# Side-chain swaps in a minibinder against human alpha-tectorin

The target was the VWFD domain of human alpha-tectorin: SYCLAAGGGVFRTFDGAFLRFPANCAFVLSTICQKLPDISFQLIINFDKWSAPNLTIISPVYFYINEEQILINDRNTVKVNGTQVNVPFITGLATKIYSSEGFLVIDTSPDIQIYYNGFNVIKISISERLQNKVCGLCGNFNGDLTDDYVTLRGKPVVSSVVLAQSWKTNGMQKRPLAPSCN

The starting minibinder was: GKKKRFEVFVYPDEDSDDPDINRVFIIDVDTGKLYSVIAEGPLEKLEILKVSTDDEEAIKNIKKVFKKLRKMVKKGKNPYNKEDNFAVFEIELD

Predicted starting complex, target first:
Amino acid sequence: SYCLAAGGGVFRTFDGAFLRFPANCAFVLSTICQKLPDISFQLIINFDKWSAPNLTIISPVYFYINEEQILINDRNTVKVNGTQVNVPFITGLATKIYSSEGFLVIDTSPDIQIYYNGFNVIKISISERLQNKVCGLCGNFNGDLTDDYVTLRGKPVVSSVVLAQSWKTNGMQKRPLAPSCN
Amino acid sequence: GKKKRFEVFVYPDEDSDDPDINRVFIIDVDTGKLYSVIAEGPLEKLEILKVSTDDEEAIKNIKKVFKKLRKMVKKGKNPYNKEDNFAVFEIELD
Repeated sequence: SYCLAAGGGVFRTFDGAFLRFPANCAFVLSTICQKLPDISFQLIINFDKWSAPNLTIISPVYFYINEEQILINDRNTVKVNGTQVNVPFITGLATKIYSSEGFLVIDTSPDIQIYYNGFNVIKISISERLQNKVCGLCGNFNGDLTDDYVTLRGKPVVSSVVLAQSWKTNGMQKRPLAPSCN
Repeated sequence: GKKKRFEVFVYPDEDSDDPDINRVFIIDVDTGKLYSVIAEGPLEKLEILKVSTDDEEAIKNIKKVFKKLRKMVKKGKNPYNKEDNFAVFEIELD
């Protein structure tokens, strides 16, 4: 299963719920919310207005995976822990970054694969063992559509806009990374 | 041969004051391509007004997506989210 986010502020959660809101700031798409001994991650994406016809772009993309930070900027430059790298690349903790079939892929097998077209579509797949361990705009991946609209405080809501406000990065982020929404 | 999979979002166009004008985002799940379409009319008769691509294959697929969308609505599939004012269709093409 996959979660998908695209320009225009449209989303499909891991469990197949759908969101739409006018996005123009940074949000937590998916993160670990129930600790596991061997994996910690956070995927943050920023929606930026562009002069292109009626589409926002998704840039930058911030991916934190165990003690490594991967940043993809608006020119699709990839930085690992602040250092620009050439793709394909394998990080010190064995995350693979490569291009395949129109996607820049970040692969932390077996648990997480991220597919980013470099512009306005991003997709994340997670393994079954992360079921009920994740939260964010992508939901908790428990197979139940009725609880995919859950805020960072664990409160269910019915509105995509209310959900989005709770997942903005400056409301949850403890690290100084994504630009705040004005 | 794999089937082509699309996520399709339909909502009122924010740049238009005409309530019959909709924005339609069509995302090809396997390639990551996103197409923006301006369309008119109710979902069962939704018609393309403008497409954001010149790619002939993409235009053919978009037309097929609209045809399937209209069929799904006529068969009673109306996945409309009243709270956030949008509809979504998961569409596969051969």

All structures and binding effects described here were predicted by computation, not measured in a laboratory.

## Trial 1

Once R5I+R23H+L34T+V88Y was introduced, the predicted interaction persisted essentially unaltered, and the starting design was retained. Binder L34 had rested against target A6, G7, N120 and V121; threonine exchanged that packing for a hydrogen bond to N120, perhaps an even trade. Binder H23 and Y88 kept their predecessors' partners, target N54 and F18 respectively, while position 5 stayed disengaged.

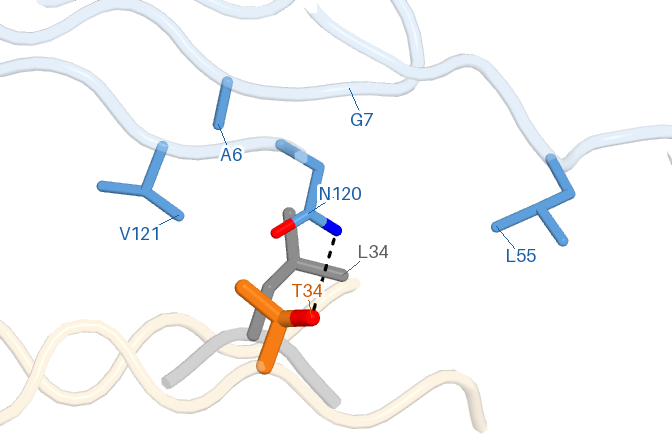
L34T is shown with the old side chain in gray, the new in orange, and target A6, G7, N120 and V121 in blue. In every panel, a dashed line is a polar contact in that particular model; the text counts only contacts that most of the models share.

## Trial 2

Following R5W+G32V+F86W+V88I, the binder was predicted to bind more weakly, and the swaps were dropped. Binder V32 added packing against target F103, Y115, N117 and V121, but binder I27 and L34 each lost some, suggesting that the added bulk displaced them. Binder W86 also gave up target R20, whereas I88 still met target F18 and W5 only grazed target Y2.

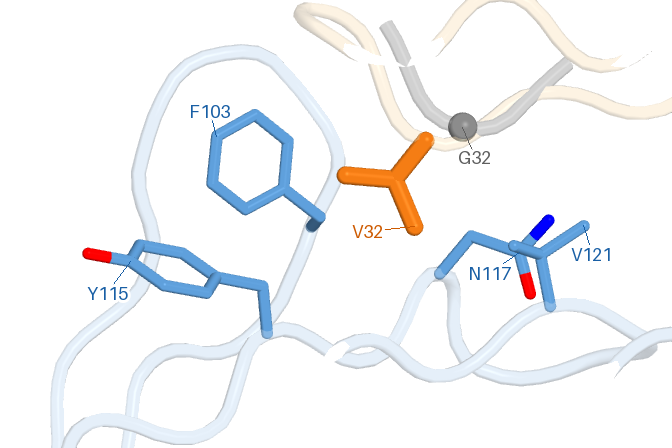
G32V is shown beside target F103, Y115, N117 and V121.

## Trial 3

E7L+P79F was a predicted gain for binding and was carried forward. On the binder's first strand, E7 had formed a hydrogen bond with target Y2 and a salt bridge with R12; leucine instead lay against R12 and F18. Binder F79, on the fifth strand, also reached target F18, where proline had made no lasting contact. Covering this aromatic ring plausibly outweighed the lost polar bonds, although neither swap was tested alone.

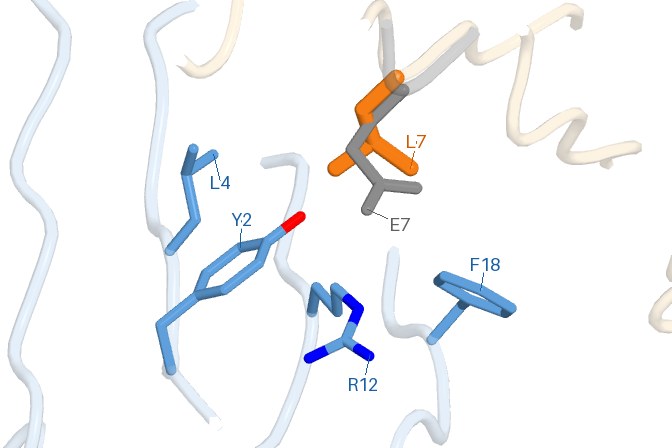
E7L is shown beside target Y2, L4, R12 and F18.

## Trial 4

With I27V+F86Y introduced, the modelled interaction remained comparable to that of the best design so far, and neither swap was kept. Binder Y86 gained hydrogen bonds to target S160 and the backbone of F18 and R20, but stopped packing against F18. Binder V27 exchanged target A6 for L4. The new bonds may only have repaid the cost of removing water from polar groups.

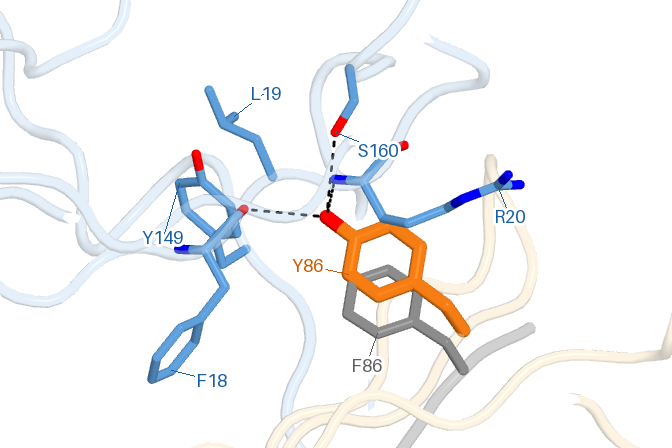
F86Y is shown with target F18, L19, R20 and S160.

## Trial 5

Following T31K, the binder was predicted to bind slightly more strongly, and the swap was retained. In a binder loop, threonine had skimmed target E101, G102 and F103, and lysine merely brushed F103. Elsewhere, binder Y11 gained a hydrogen bond to target R20, while binder I27 lost target V121. These contacts did not clearly explain the small gain.

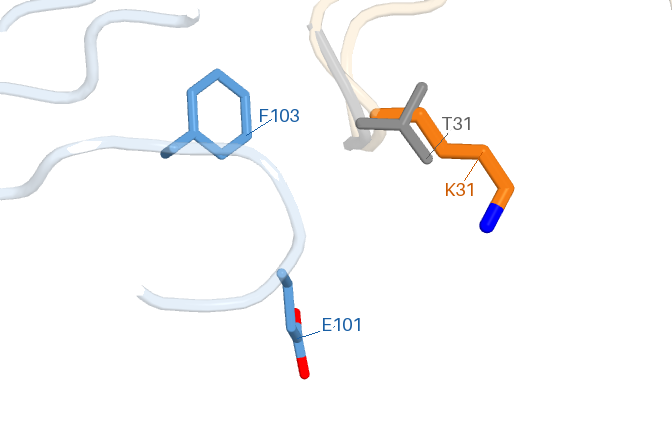
T31K is shown near target E101 and F103.

## Trial 6

E83V was binding-neutral in the predictions and was not adopted. Glutamate and valine at this binder loop position both lay against target V158 and S159, so the negative charge appeared dispensable.

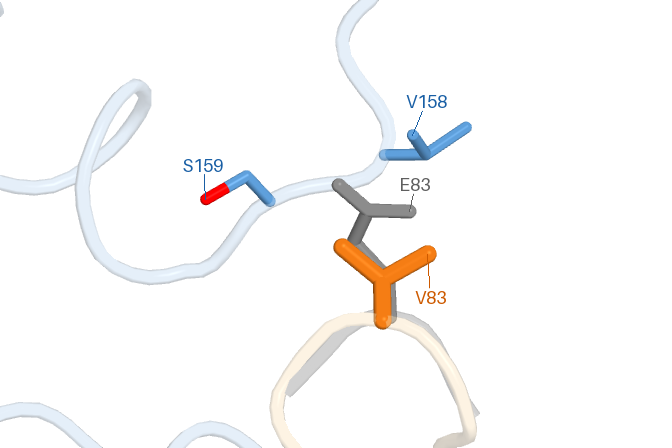
E83V is shown beside target V158 and S159.

## Trial 7

Once L7W+F86L was introduced, the computed interaction weakened, and the pair was discarded. Binder W7 extended to target Y2 and L4, but binder V29 lost its contact with Y2 and its backbone hydrogen bond to target K123. Binder L86 kept target R20 while losing F18 and L19. Crowding by tryptophan, loss of the ring at position 86, or both could have been responsible.

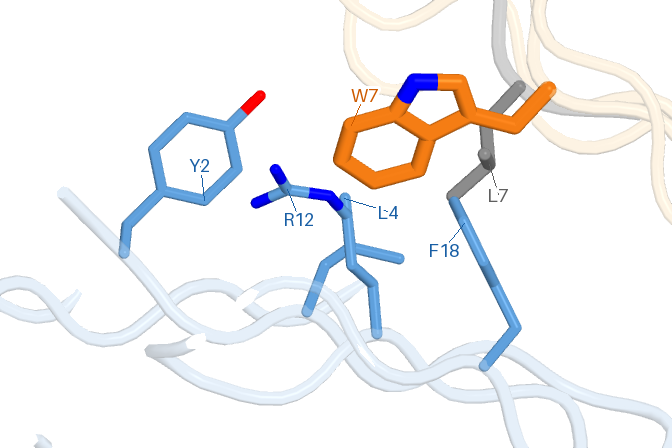
L7W is shown with target Y2, L4, R12 and F18.

## Trial 8

Following R23Y, the binder was expected to bind about as strongly as before, so arginine stayed. On the binder's second strand, tyrosine replaced a hydrogen bond to target N54 with packing against the same residue. The salt bridge between binder E14 and target R20 also disappeared, without evident net cost.

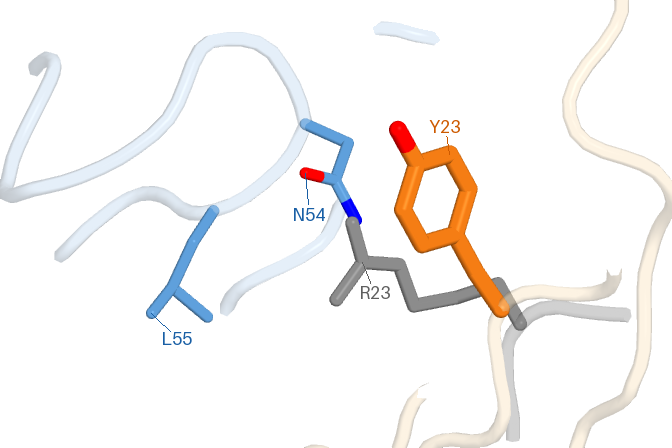
R23Y is shown near target N54 and L55.

## Trial 9

E14Y+F25Q+G32M+D84L was a predicted loss for binding and was set aside. Binder Y14 forfeited the salt bridge to target R20, and binder L84 the hydrogen bonds to target S159 and S160. Binder Q25 traded packing against target G8 and L55 for a hydrogen bond to the G7 backbone. Binder M32 spread across target F103, Y115 and V121 to K123, yet the lost polar bonds, lost ring or added bulk apparently mattered more.

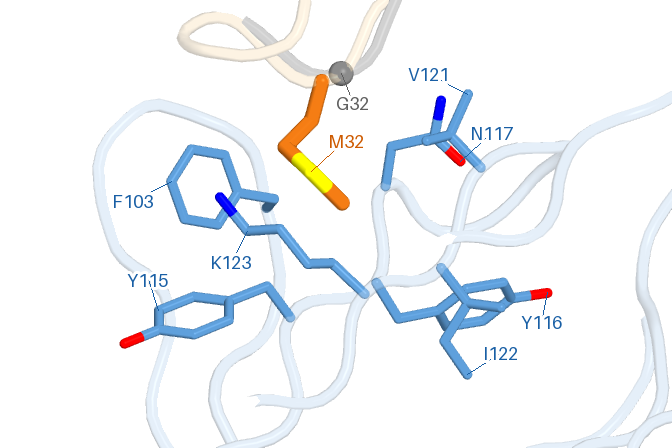
G32M is shown with target F103, Y115, N117, V121, I122 and K123.

## Trial 10

With K33W+D84N in place, the predicted interaction was largely unchanged, and the best design so far stood. Binder position 33 only grazed target V121 with either side chain. Binder N84 preserved hydrogen bonding to target S160 and bonded to Y149 and the V158 backbone instead of S159, suggesting that polarity mattered more here than charge.

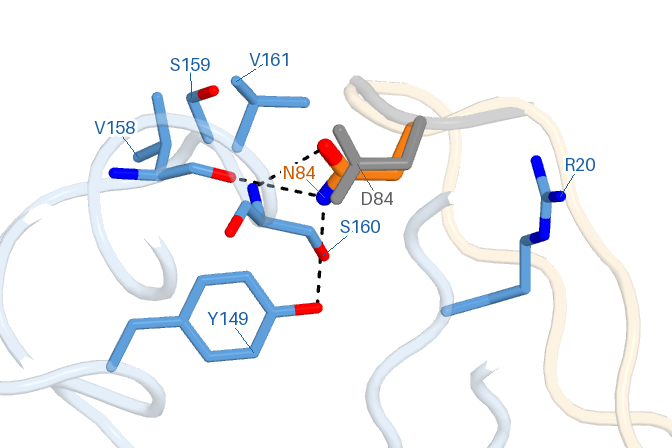
D84N is shown beside target Y149, V158, S159 and S160.

## Trial 11

Following V29I, modelled binding was about as strong as before, and valine was kept. Both residues touched target Y2 from a binder loop and formed a backbone hydrogen bond to target K123, so the additional carbon seemed to offer little.

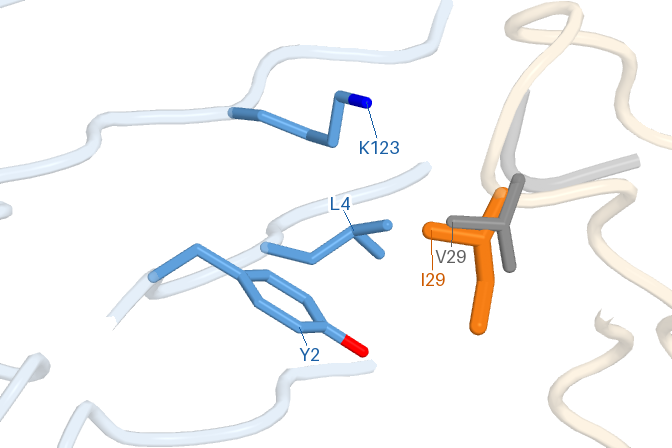
V29I is shown with target Y2, L4 and K123.

## Trial 12

F9Q+V29Y was a large predicted loss for binding and was rejected. The binder could no longer be placed reliably on the target, leaving its new contacts unknown. Binder F9 had covered target V10, F11 and F18, a hydrophobic patch probably ill suited to glutamine. Tyrosine may also have been too large for the site of binder V29 beside target Y2.

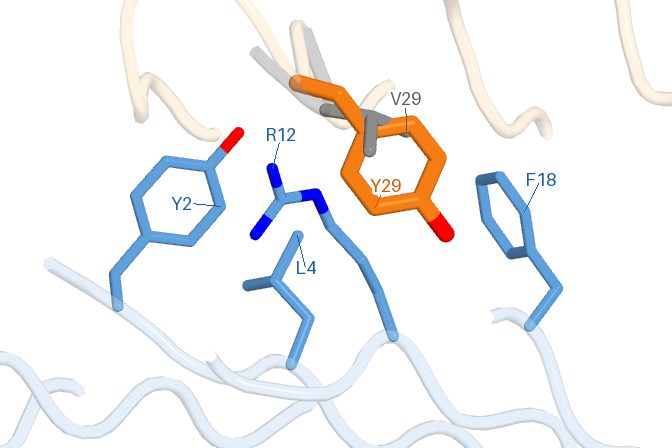
V29Y is shown with target Y2, L4, R12 and F18, the old binder overlaid on the new pose.

## Trial 13

Once G32T+N81V was introduced, the predicted interaction weakened sharply, and neither swap was retained. Binder T32 kept the backbone hydrogen bond to target N117 and added packing against F103, Y115 and V121. Binder V81 lost a marginal contact with target Y149, and binder Y11 its hydrogen bond to target R20. These changes hardly explained so large a decline, although position 32 may again have lacked room for a side chain.

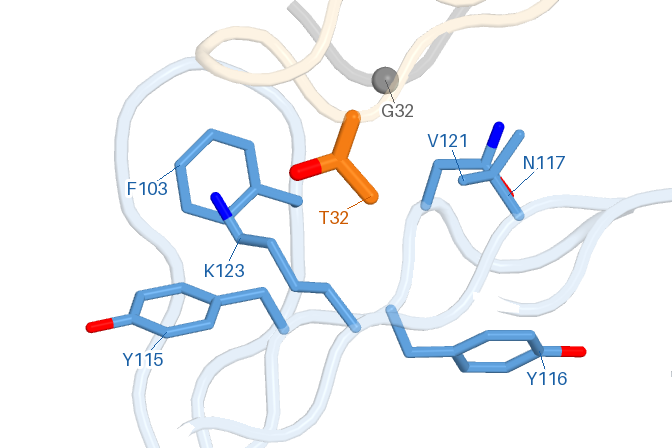
G32T is shown beside target F103, Y115, N117 and V121.

## Trial 14

Following F9V+V73A+V88G+E90S, the binder was predicted to bind more strongly and became the best design so far. Binder V9 held target V10 and F18 and exchanged F11 for R20. Binder G88 and S90 largely withdrew from target F18, and the salt bridge to R12 was lost; A73, in the binder's helix, remained outside the interface. Meanwhile, binder L7 and V29 reached target L4, and binder F25 reached target V10. Smaller side chains may together have let the sheet settle more closely.

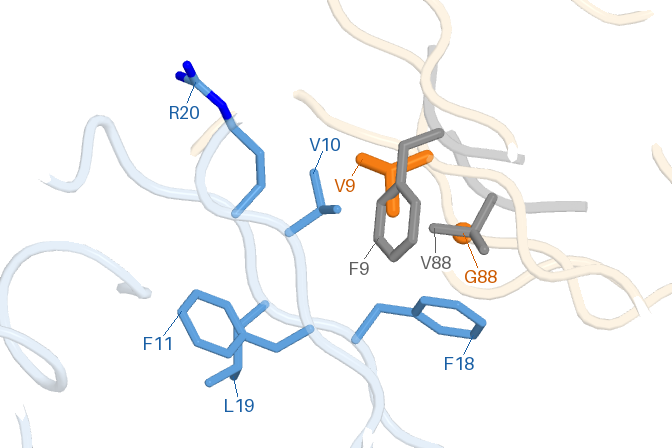
F9V+V88G is shown with target V10, F11, F18, L19 and R20.

## Trial 15

L7I+V8W+L34S+D84T was a large loss for computed binding and was discarded. Binder I7 kept the same partners, and W8 made no lasting contact. Binder S34 replaced packing against target A6, G7 and N120 with a hydrogen bond to N120, while binder T84 let go of target S159 and S160. Because a similar trade at position 34 had been tolerated in trial 1, the lost loop bonds seemed a likelier cause, along with binder V9 parting from target F18 and R20.

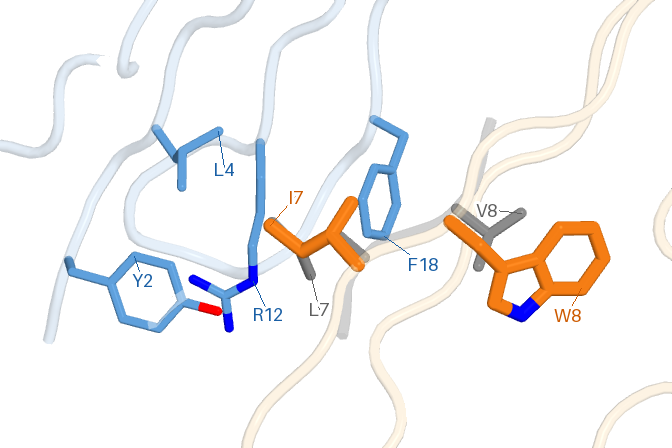
L7I+V8W is shown with target Y2, L4, R12 and F18.

## The best design and the target's preferences

The best design overall came from trial 14, carried E7L+F9V+T31K+V73A+P79F+V88G+E90S, and was predicted to bind far better than the start. Its sequence was: GKKKRFLVVVYPDEDSDDPDINRVFIIDVDKGKLYSVIAEGPLEKLEILKVSTDDEEAIKNIKKVFKKLRKMAKKGKNFYNKEDNFAGFSIELD

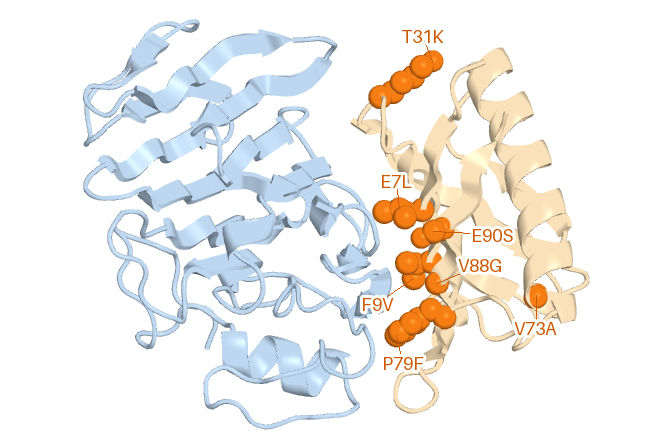
The final complex is shown with the target in pale blue, the binder in pale orange and the swapped side chains as orange spheres.

The predictions favored a hydrophobic binder face over target L4, V10 and F18, with moderately sized L7 and V9, aromatic rings at 79 and 86, and small residues at 88 and 90. Binder F25, I27, V29 and L34 extended this packing. Among polar contacts, the favored designs kept binder Y11 and E14 at target R20, and aspartate or asparagine at 84 bonded to target S160.

The predictions disfavored variants that replaced binder G32, placed glutamine at 9 or 25, put bulky aromatics at 7 or 29, or carried leucine or tryptophan at 86, or leucine or threonine at 84. Because these swaps came in combinations, their individual effects remained inferences.